Engineer: The target is a Solimonas protein containing a regulator of ribonuclease activity B domain: MSEEATLEGEHREREQNRLAVEALEDNGDDLATPREIDHFIYFDDLDGLTRFEQQVQGLGFRLRHHVETEQGRPGLQVYRIDIPSLERIDEVTLPLYRAALACGGQYDGWESQVVE

The starting binder is a nanobody: QVQLQESGGGLVQPGGSLTLSCAASGYSVSSYNFGWFRQAPGKENEGVAAIRGNIGLRTYADSVKGRFTISRDNAKDTVYLRMNSLKPEDTAIYYCASQDSKTVFKGRYDYWGQGTQVTVSS

Co-folded model of the target and the binder:
Amino acid sequence: MSEEATLEGEHREREQNRLAVEALEDNGDDLATPREIDHFIYFDDLDGLTRFEQQVQGLGFRLRHHVETEQGRPGLQVYRIDIPSLERIDEVTLPLYRAALACGGQYDGWESQVVE
Amino acid sequence: QVQLQESGGGLVQPGGSLTLSCAASGYSVSSYNFGWFRQAPGKENEGVAAIRGNIGLRTYADSVKGRFTISRDNAKDTVYLRMNSLKPEDTAIYYCASQDSKTVFKGRYDYWGQGTQVTVSS
């Protein structure tokens, strides 16, 4: 993957993060309380999944579930306690996005409960 | 506006099978996440299965893993729940629900069907 294509992908992830944070705020989230944030990633094969899981475990993420795409591709739901503020969320998700690409996978977004 | 309608519920013996359908109208299927929820008498609403995003990541409650399968048919705008090896404990009203796939809200779904009754009894 070219450097230019990688930068474009990261820009899209930042834009999605802005929209997601705005949605939390619009629904009453204070954007300041730590909470578990779940992340979803899928992979071309189990070797990539295994490499990704080991890498992100070193960053403090824990496994919640092994998951699967409807086409049978392996995936992970991992979580960590983070603050989903505009100042912090890219620092949380972009390392996962980059690790997913390096491991033959695709970062597929995140979820949080609304914390008022 | 999205409208959801469940069908396929009924009375079935323990060990039996049913397939629930959720017909979706008024939206682009690729823009929504879908879940099946159930509510038994006197219990809180429980998430049973979900299919998330364009790639269709599937998740299941531990109580149904290995017995239930969520799927969808984008050409028919329909989401399914195939239920095998049914137990009396699976007796509940089953609801289909959806949320915009750009939503980050864990466990909060915007559109809900009316529900379909599943009764597992001899």
């Amino acid at each position: 993957m070219s450097e230019e294509a990688t930068l474009e992908g990261e820009h899209r992830e930042r834009e999605q993060n802005r929209l997601a944070v705005e949605a939390l705020e619009d629904n009453g989230d204070d954007l300041a309380t730590p909470r578990e944030i779940d992340h979803f990633i899928y992979f071309d094969d189990l070797d990539g999944l295994t490499r990704f899981e080991q890498q992100v475990q070193g960053l403090g993420f824990r496994l919640r579930h092994h998951v699967e795409t409807e086409q049978g591709r392996p995936g992970l739901q991992v979580y960590r306690i983070d603050i989903p503020s505009l100042e912090r969320i890219d620092e949380v998700t972009l390392p996962l996005y980059r690790a997913a690409l390096a491991c033959g996978g695709q970062y597929d977004g995140w979820e949080s409960q609304v914390v008022e | 506006q999205v409208q959801l309608q469940e069908s396929g519920g009924g009375l079935v013996q323990p060990g039996g099978s049913l397939t629930l359908s959720c017909a979706a109208s008024g939206y682009s299927v690729s823009s929504y996440n879908f879940g099946w929820f159930r509510q038994a008498p006197g219990k809180e609403n429980e998430g049973v299965a979900a299919i998330r995003g364009n790639i269709g990541l599937r998740t299941y409650a531990d109580s149904v893993k290995g017995r239930f399968t969520i799927s969808r048919d984008n050409a028919k705008d329909t989401v399914y729940l195939r239920m095998n090896s049914l137990k009396p404990e699976d007796t509940a009203i089953y609801y289909c629900a959806s949320q915009d796939s750009k939503t980050v809200f864990k466990g909060r779904y915007d559109y809900w069907g009316q529900g379909t009754q599943v009764t597992v009894s001899s």

Where does it sit?

Analyst: Every structure and binding outcome here comes from prediction, not measurement. Numbering runs sequentially along each chain, with no antibody scheme.

The binder's CDR2 lies along a target strand and the loop after it, making backbone hydrogen bonds to target E68 and E70. Binder I55 and L57 cover a patch around target F40, Y42 and T69, while binder R52 forms salt bridges with target D108 and E111. In CDR3, V104 and F105 rest against the target helix carrying A20, A23, L24 and N27, and binder K106 pairs with target D38.

Engineer: Is it true that R58→I would leave binding unaffected?

Analyst: Yes, predicted binding is essentially unaffected. R58, in CDR2, forms a salt bridge with target E68. Isoleucine gives that up but keeps the backbone hydrogen bond to E68 and the packing against target E70, which suggests the charge is dispensable. The starting design remains the parent, the best so far, on which the next mutant is built.

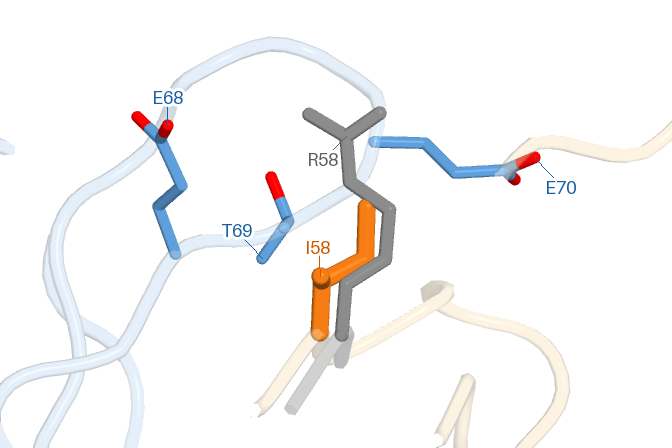
R58→I beside target E68, T69 and E70, with the old side chain gray, the new one orange and target residues blue. Each close-up shows one of several predicted models, with close polar atoms joined by dashes; the text counts only contacts that most of the models share.

Engineer: So if I introduce R52→V + G56→R + F105→T, does binding go down?

Analyst: Yes, it is predicted to drop sharply. In the parent, R52 pairs with target D108 and E111, G56 bonds to the backbone of target E70, and F105 lies on the target helix. The mutant cannot be placed reliably, so its contacts are unknown. Losing the salt bridges could be costly, but the blame cannot be assigned to one mutation.

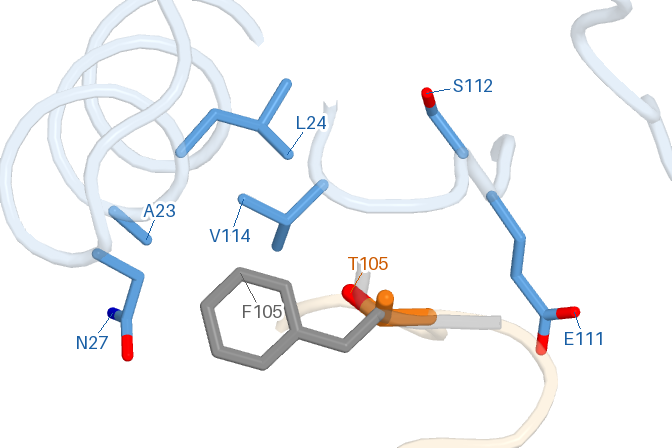
F105→T laid onto the parent's pose, near target A23, L24, N27 and V114.

Engineer: Compared with the parent, does R108→G improve binding?

Analyst: No, modelled binding declines. R108, in CDR3, hydrogen-bonds to target N27, whereas glycine makes no lasting contact. Binder R52 also loses its hydrogen bond to the backbone of target D108, and binder K106 stops packing against target S112. A flexible glycine may loosen the loop and disturb the wider interface.

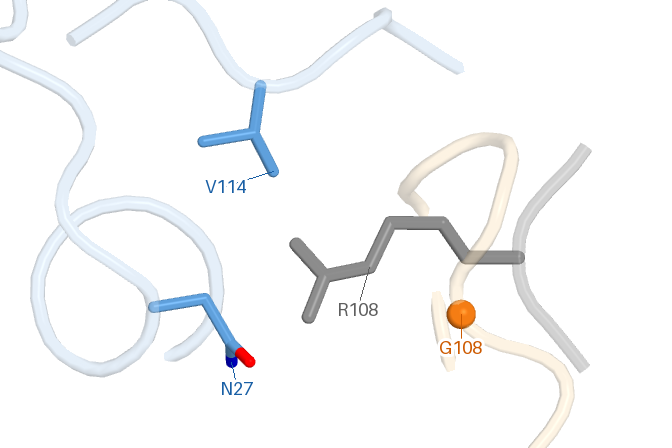
R108→G with target N27 and V114.

Engineer: Is G56→E + R58→G + R108→A something I'd regret ordering?

Analyst: Probably; computed binding gets much worse, with no dependable placement on the target. In the parent, these positions bond to target E70, E68 and N27 respectively. Adding an acid and removing a base beside those glutamates may cause repulsion, and alanine has no side-chain group to bond with N27. The individual effects cannot be separated here.

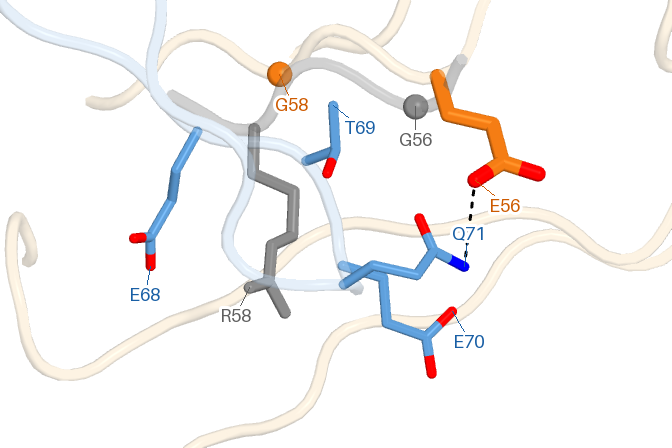
G56→E + R58→G with target E68, T69, E70 and Q71.

Engineer: Is binding enhanced by R58→H?

Analyst: No, it is predicted to be greatly diminished. Histidine keeps the backbone bond to target E68 and the packing against E70, and loses the salt bridge. Isoleucine does the same without penalty, so the contacts do not explain this drop.

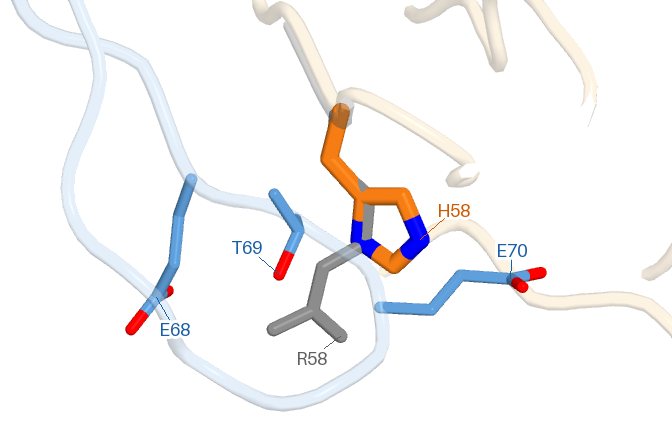
R58→H with target E68, T69 and E70.

Engineer: Briefly: G56→V and binding?

Analyst: It severely impairs predicted binding. G56, in CDR2, bonds backbone to backbone with target E70, and the valine mutant finds no clear binding position. Glycine fits tight spaces and allows backbone angles that a branched residue resists, so this turn probably needs its small size or its flexibility. The starting design is still the parent.

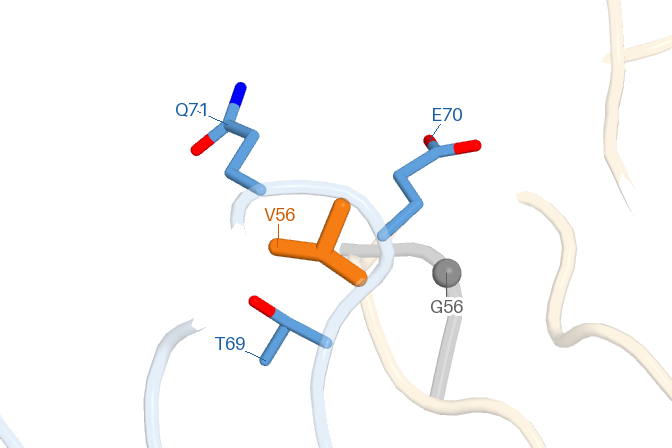
G56→V laid onto the parent's pose, near target T69, E70 and Q71.

Engineer: Is it true that I55→V + R58→K + Q99→T would leave binding unaffected?

Analyst: No, binding is expected to rise, and this mutant becomes the parent. V55 keeps isoleucine's contacts with target Y42 and T69 and adds a backbone hydrogen bond to E70. K58 retains the backbone bond to target E68 without the salt bridge. In CDR3, Q99 only grazes target E111, and T99 has no persistent contact.

Packing is lost between binder I51 and target E70, and between binder V104 and target W110. The smaller valine may let CDR2 settle against the target backbone, but no mutation is isolated, so the credit belongs to the set.

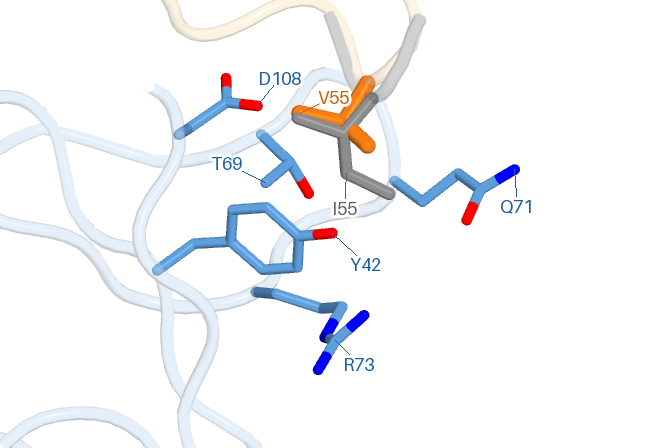
I55→V with target Y42, T69, Q71, R73 and D108.

Engineer: So if I add I51→M, does binding go down?

Analyst: No, it holds steady in the prediction. Either side chain at this CDR2 position only brushes target E70, although binder R72, in the framework, gains packing against that glutamate. Position 51 seems peripheral enough to accept another hydrophobic residue. The parent keeps I51.

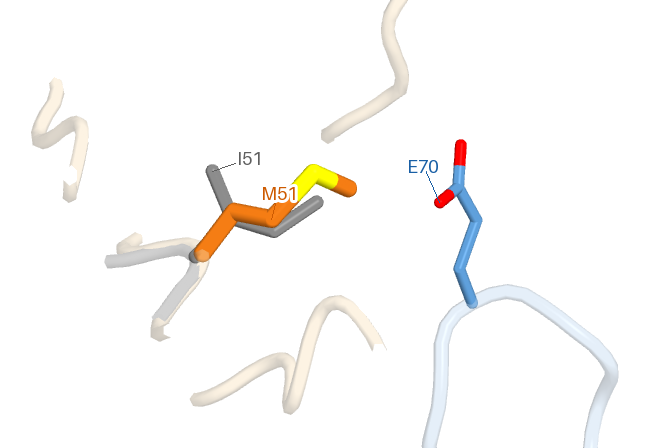
I51→M with target E70.

Engineer: Against the parent, does I51→V + T59→S + F105→Y improve binding?

Analyst: No, computed binding declines steeply. Position 51 still only skims target E70. In CDR2, T59 packs against target V67, while serine loses that contact and just reaches target Q77. Y105 stays on target A23, L24 and V114 but leaves N27. Removing threonine's methyl group or adding a hydroxyl to the ring could each spoil the fit, and this mutant cannot tell us which matters.

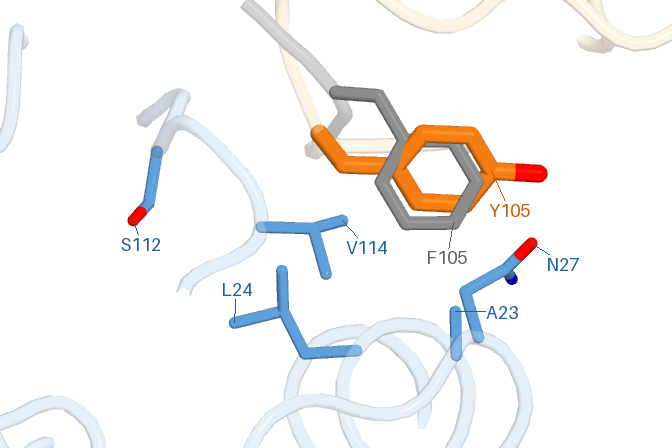
F105→Y with target A23, L24, N27 and V114.

Engineer: Would I regret ordering V55→Y + T59→N + K106→W?

Analyst: Probably; predicted binding is far weaker, and no trustworthy arrangement of the complex emerges. In the parent, V55 sits against target Y42 and T69, and T59 against target V67. Binder K106 pairs with target D38 and lies along E111, S112 and Q113. Tryptophan cannot form that salt bridge, and the new rings may crowd the interface, though the cause remains unresolved.

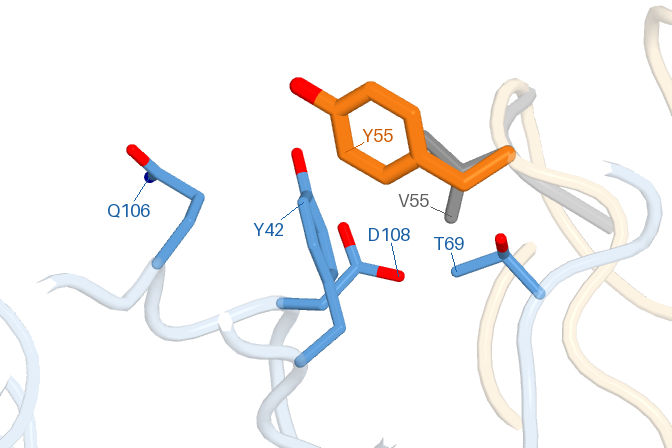
V55→Y laid onto the parent's pose, near target Y42, T69, Q106 and D108.

Engineer: Is binding enhanced by F105→W?

Analyst: No, it is diminished in the model. Tryptophan touches target A23, L24, N27 and V114 just as phenylalanine does, and binder I51 and R72 gain packing against target E70. The contacts do not account for the decline; the larger ring may simply fit less comfortably.

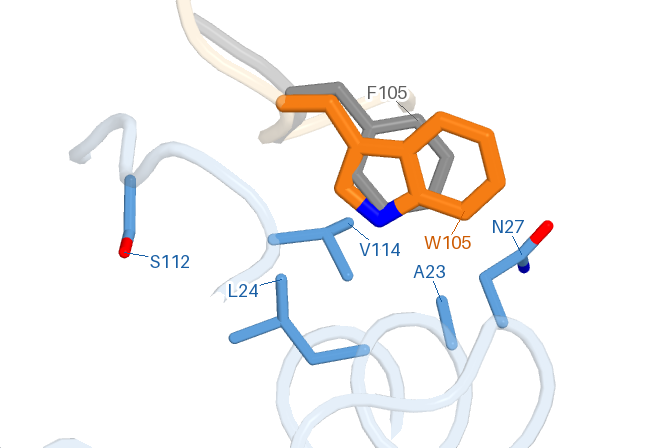
F105→W with target A23, L24, N27 and V114.

Engineer: Briefly: F105→K and binding?

Analyst: No appreciable effect is predicted. Lysine keeps contact with target N27 and V114 but leaves A23 and L24. Binder R108 trades its hydrogen bond to target N27 for packing against V114, while binder V104 gains target W110 and binder I51 gains target E70. Lysine's long hydrocarbon stem and these adjustments may compensate for the missing ring. The parent keeps F105.

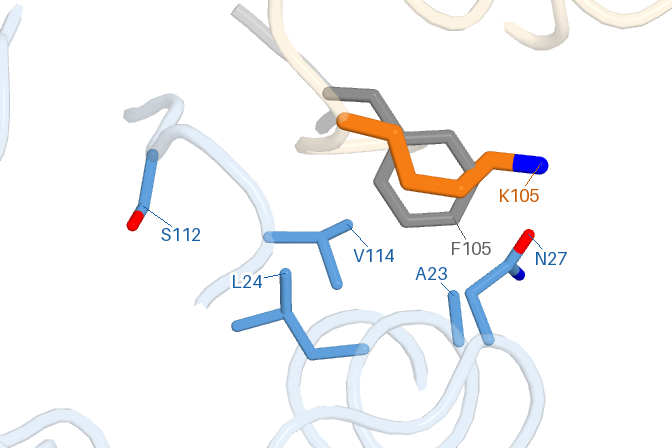
F105→K with target A23, L24, N27 and V114.

Engineer: Is it true that L57→S would leave binding unaffected?

Analyst: No, binding is expected to drop. L57, in CDR2, packs against target F40, T69 and D108. Serine abandons them to touch and hydrogen-bond with target Y42, and binder R52 loses its bond to the backbone of target D108. Binder I51 and R72 gain packing against target E70, but the gains apparently cannot replace a hydrophobic side chain over F40.

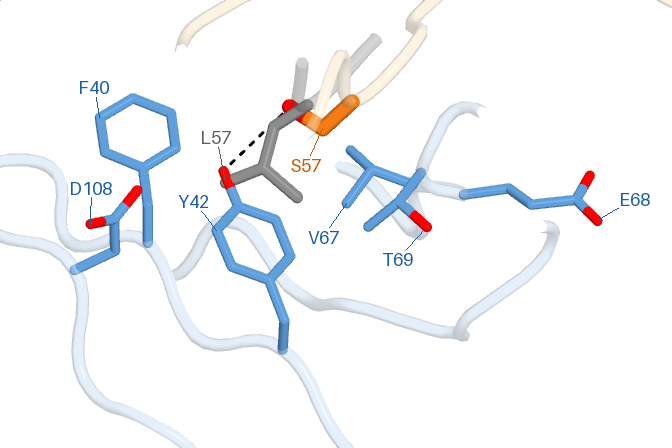
L57→S with target F40, Y42, T69 and D108.

Engineer: So if I introduce L57→I, does binding go down?

Analyst: No, predicted binding goes up, and I57 joins the parent. Isoleucine keeps target F40 and D108 and exchanges T69 for V67. Binder R72 also gains packing against target E70, and binder V104 against target W110. Leucine and isoleucine are the same size, so branching nearer the backbone probably suits the nonpolar surface of F40 and V67 better.

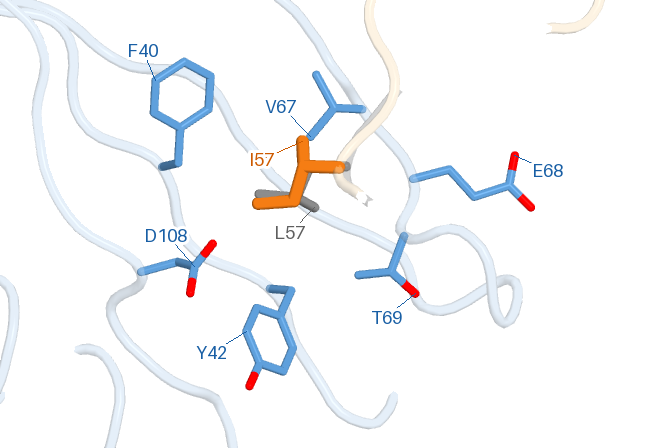
L57→I with target F40, V67, T69 and D108.

Engineer: Compared with this parent, does F34→M improve binding?

Analyst: No, computed binding is on a par. Neither residue at this CDR1 position keeps contact with the target, which probably explains the indifference. Binder I51 picks up packing against target E70 without evident benefit, and F34 stays.

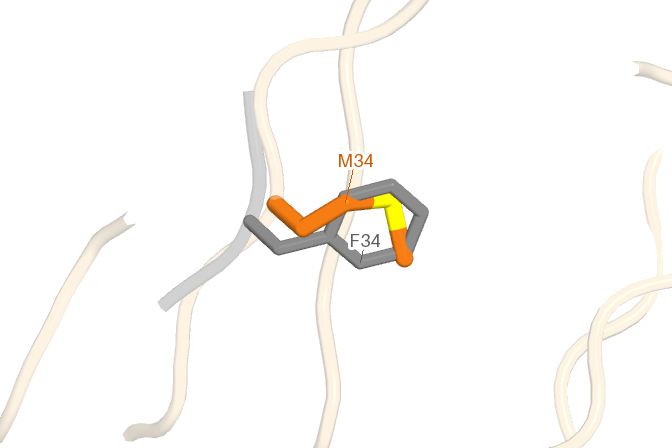
F34→M, with no target residue near enough to be drawn.

Engineer: Is N54→G something I'd regret ordering?

Analyst: No, it improves predicted binding and is carried forward. N54, in CDR2, makes only glancing contact with target E70, and glycine has no stable contact, so the contacts offer no explanation. Glycine may ease the turn that presents binder V55 and G56 to the target.

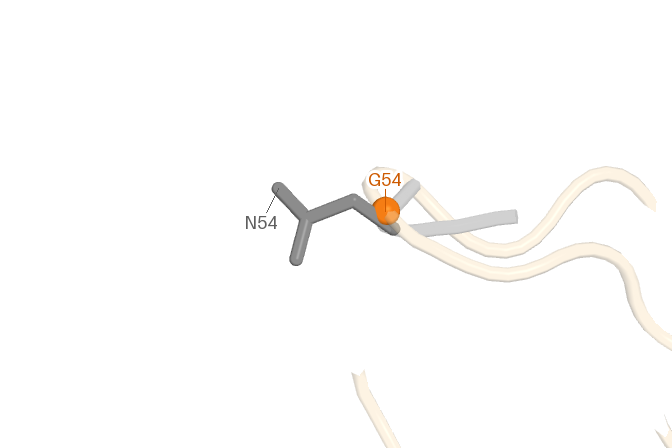
N54→G, with no target residue near enough to be drawn.

Engineer: Is binding enhanced by F105→N?

Analyst: No, predicted binding is diminished, so the parent keeps F105. Phenylalanine spans target A23, L24, N27 and V114, whereas asparagine touches only V114. This short, polar side chain probably cannot reach the target helix, where the longer lysine still meets N27.

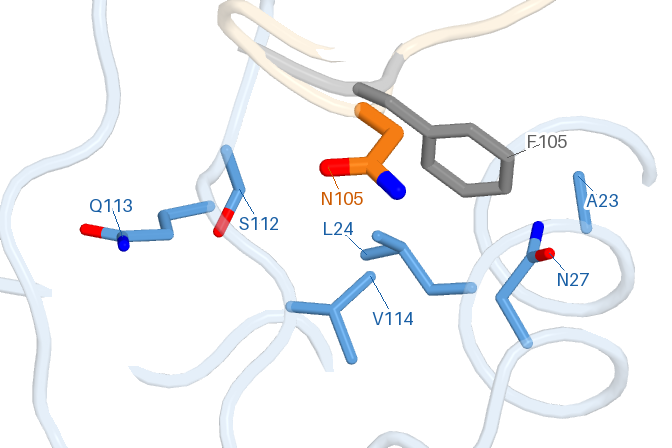
F105→N with target A23, L24, N27 and V114.

Engineer: Briefly: R52→M + K58→H + F105→M and binding?

Analyst: It heavily impairs modelled binding, leaving no credible docked position. Methionine cannot reproduce R52's salt bridges to target D108 and E111, and M105 lacks the ring that lies on the target helix. K58 runs alongside target E68 and E70, and histidine there is predicted to be damaging by itself in the starting design. Any of these could contribute, and the parent stays as it is.

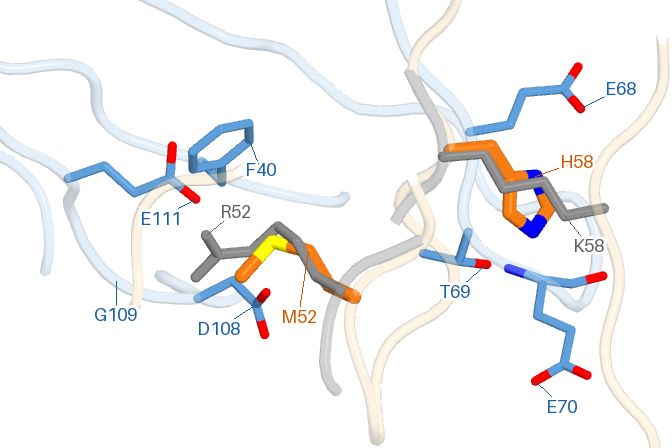
R52→M + K58→H laid onto the parent's pose, near target F40, E68, E70, D108 and E111.

Engineer: Which design is best overall?

Analyst: The one carrying N54→G + I55→V + L57→I + R58→K + Q99→T. It is predicted to bind far better than the start, with a confidently modelled interface. Its sequence is: QVQLQESGGGLVQPGGSLTLSCAASGYSVSSYNFGWFRQAPGKENEGVAAIRGGVGIKTYADSVKGRFTISRDNAKDTVYLRMNSLKPEDTAIYYCASTDSKTVFKGRYDYWGQGTQVTVSS

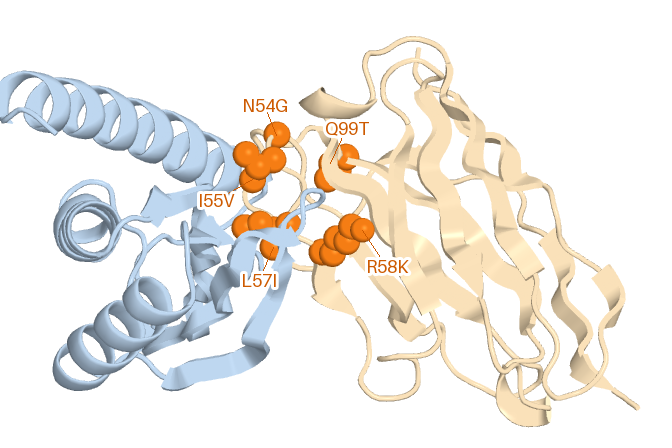
The whole final complex, with the target pale blue, the binder pale orange and the side chains that differ from the start as orange spheres.

Engineer: What does this target want from a binder?

Analyst: The predictions favor a CDR2 whose backbone bonds to target E68 and E70, with glycines at binder positions 54 and 56 and a compact hydrophobic residue at 55. At 57 they prefer isoleucine, which reaches target F40 and V67, over leucine, and leucine over serine. Position 58 needs no salt bridge: arginine, isoleucine and, in combination, lysine are all accommodated.

The favored design keeps binder R52 against target D108 and E111, binder R72 against target E70, and binder K106 against target D38. Positive charge suits those acids, although no single mutation establishes how much each pairing matters.

In CDR3, it keeps V104 and F105 on the target helix and R108 beside target N27. Lysine is a comparable alternative at 105, so a ring is not essential there.

The predictions argue against valine at 56 and histidine at 58 most strongly, and also against serine at 57, tryptophan or asparagine at 105, and glycine at 108.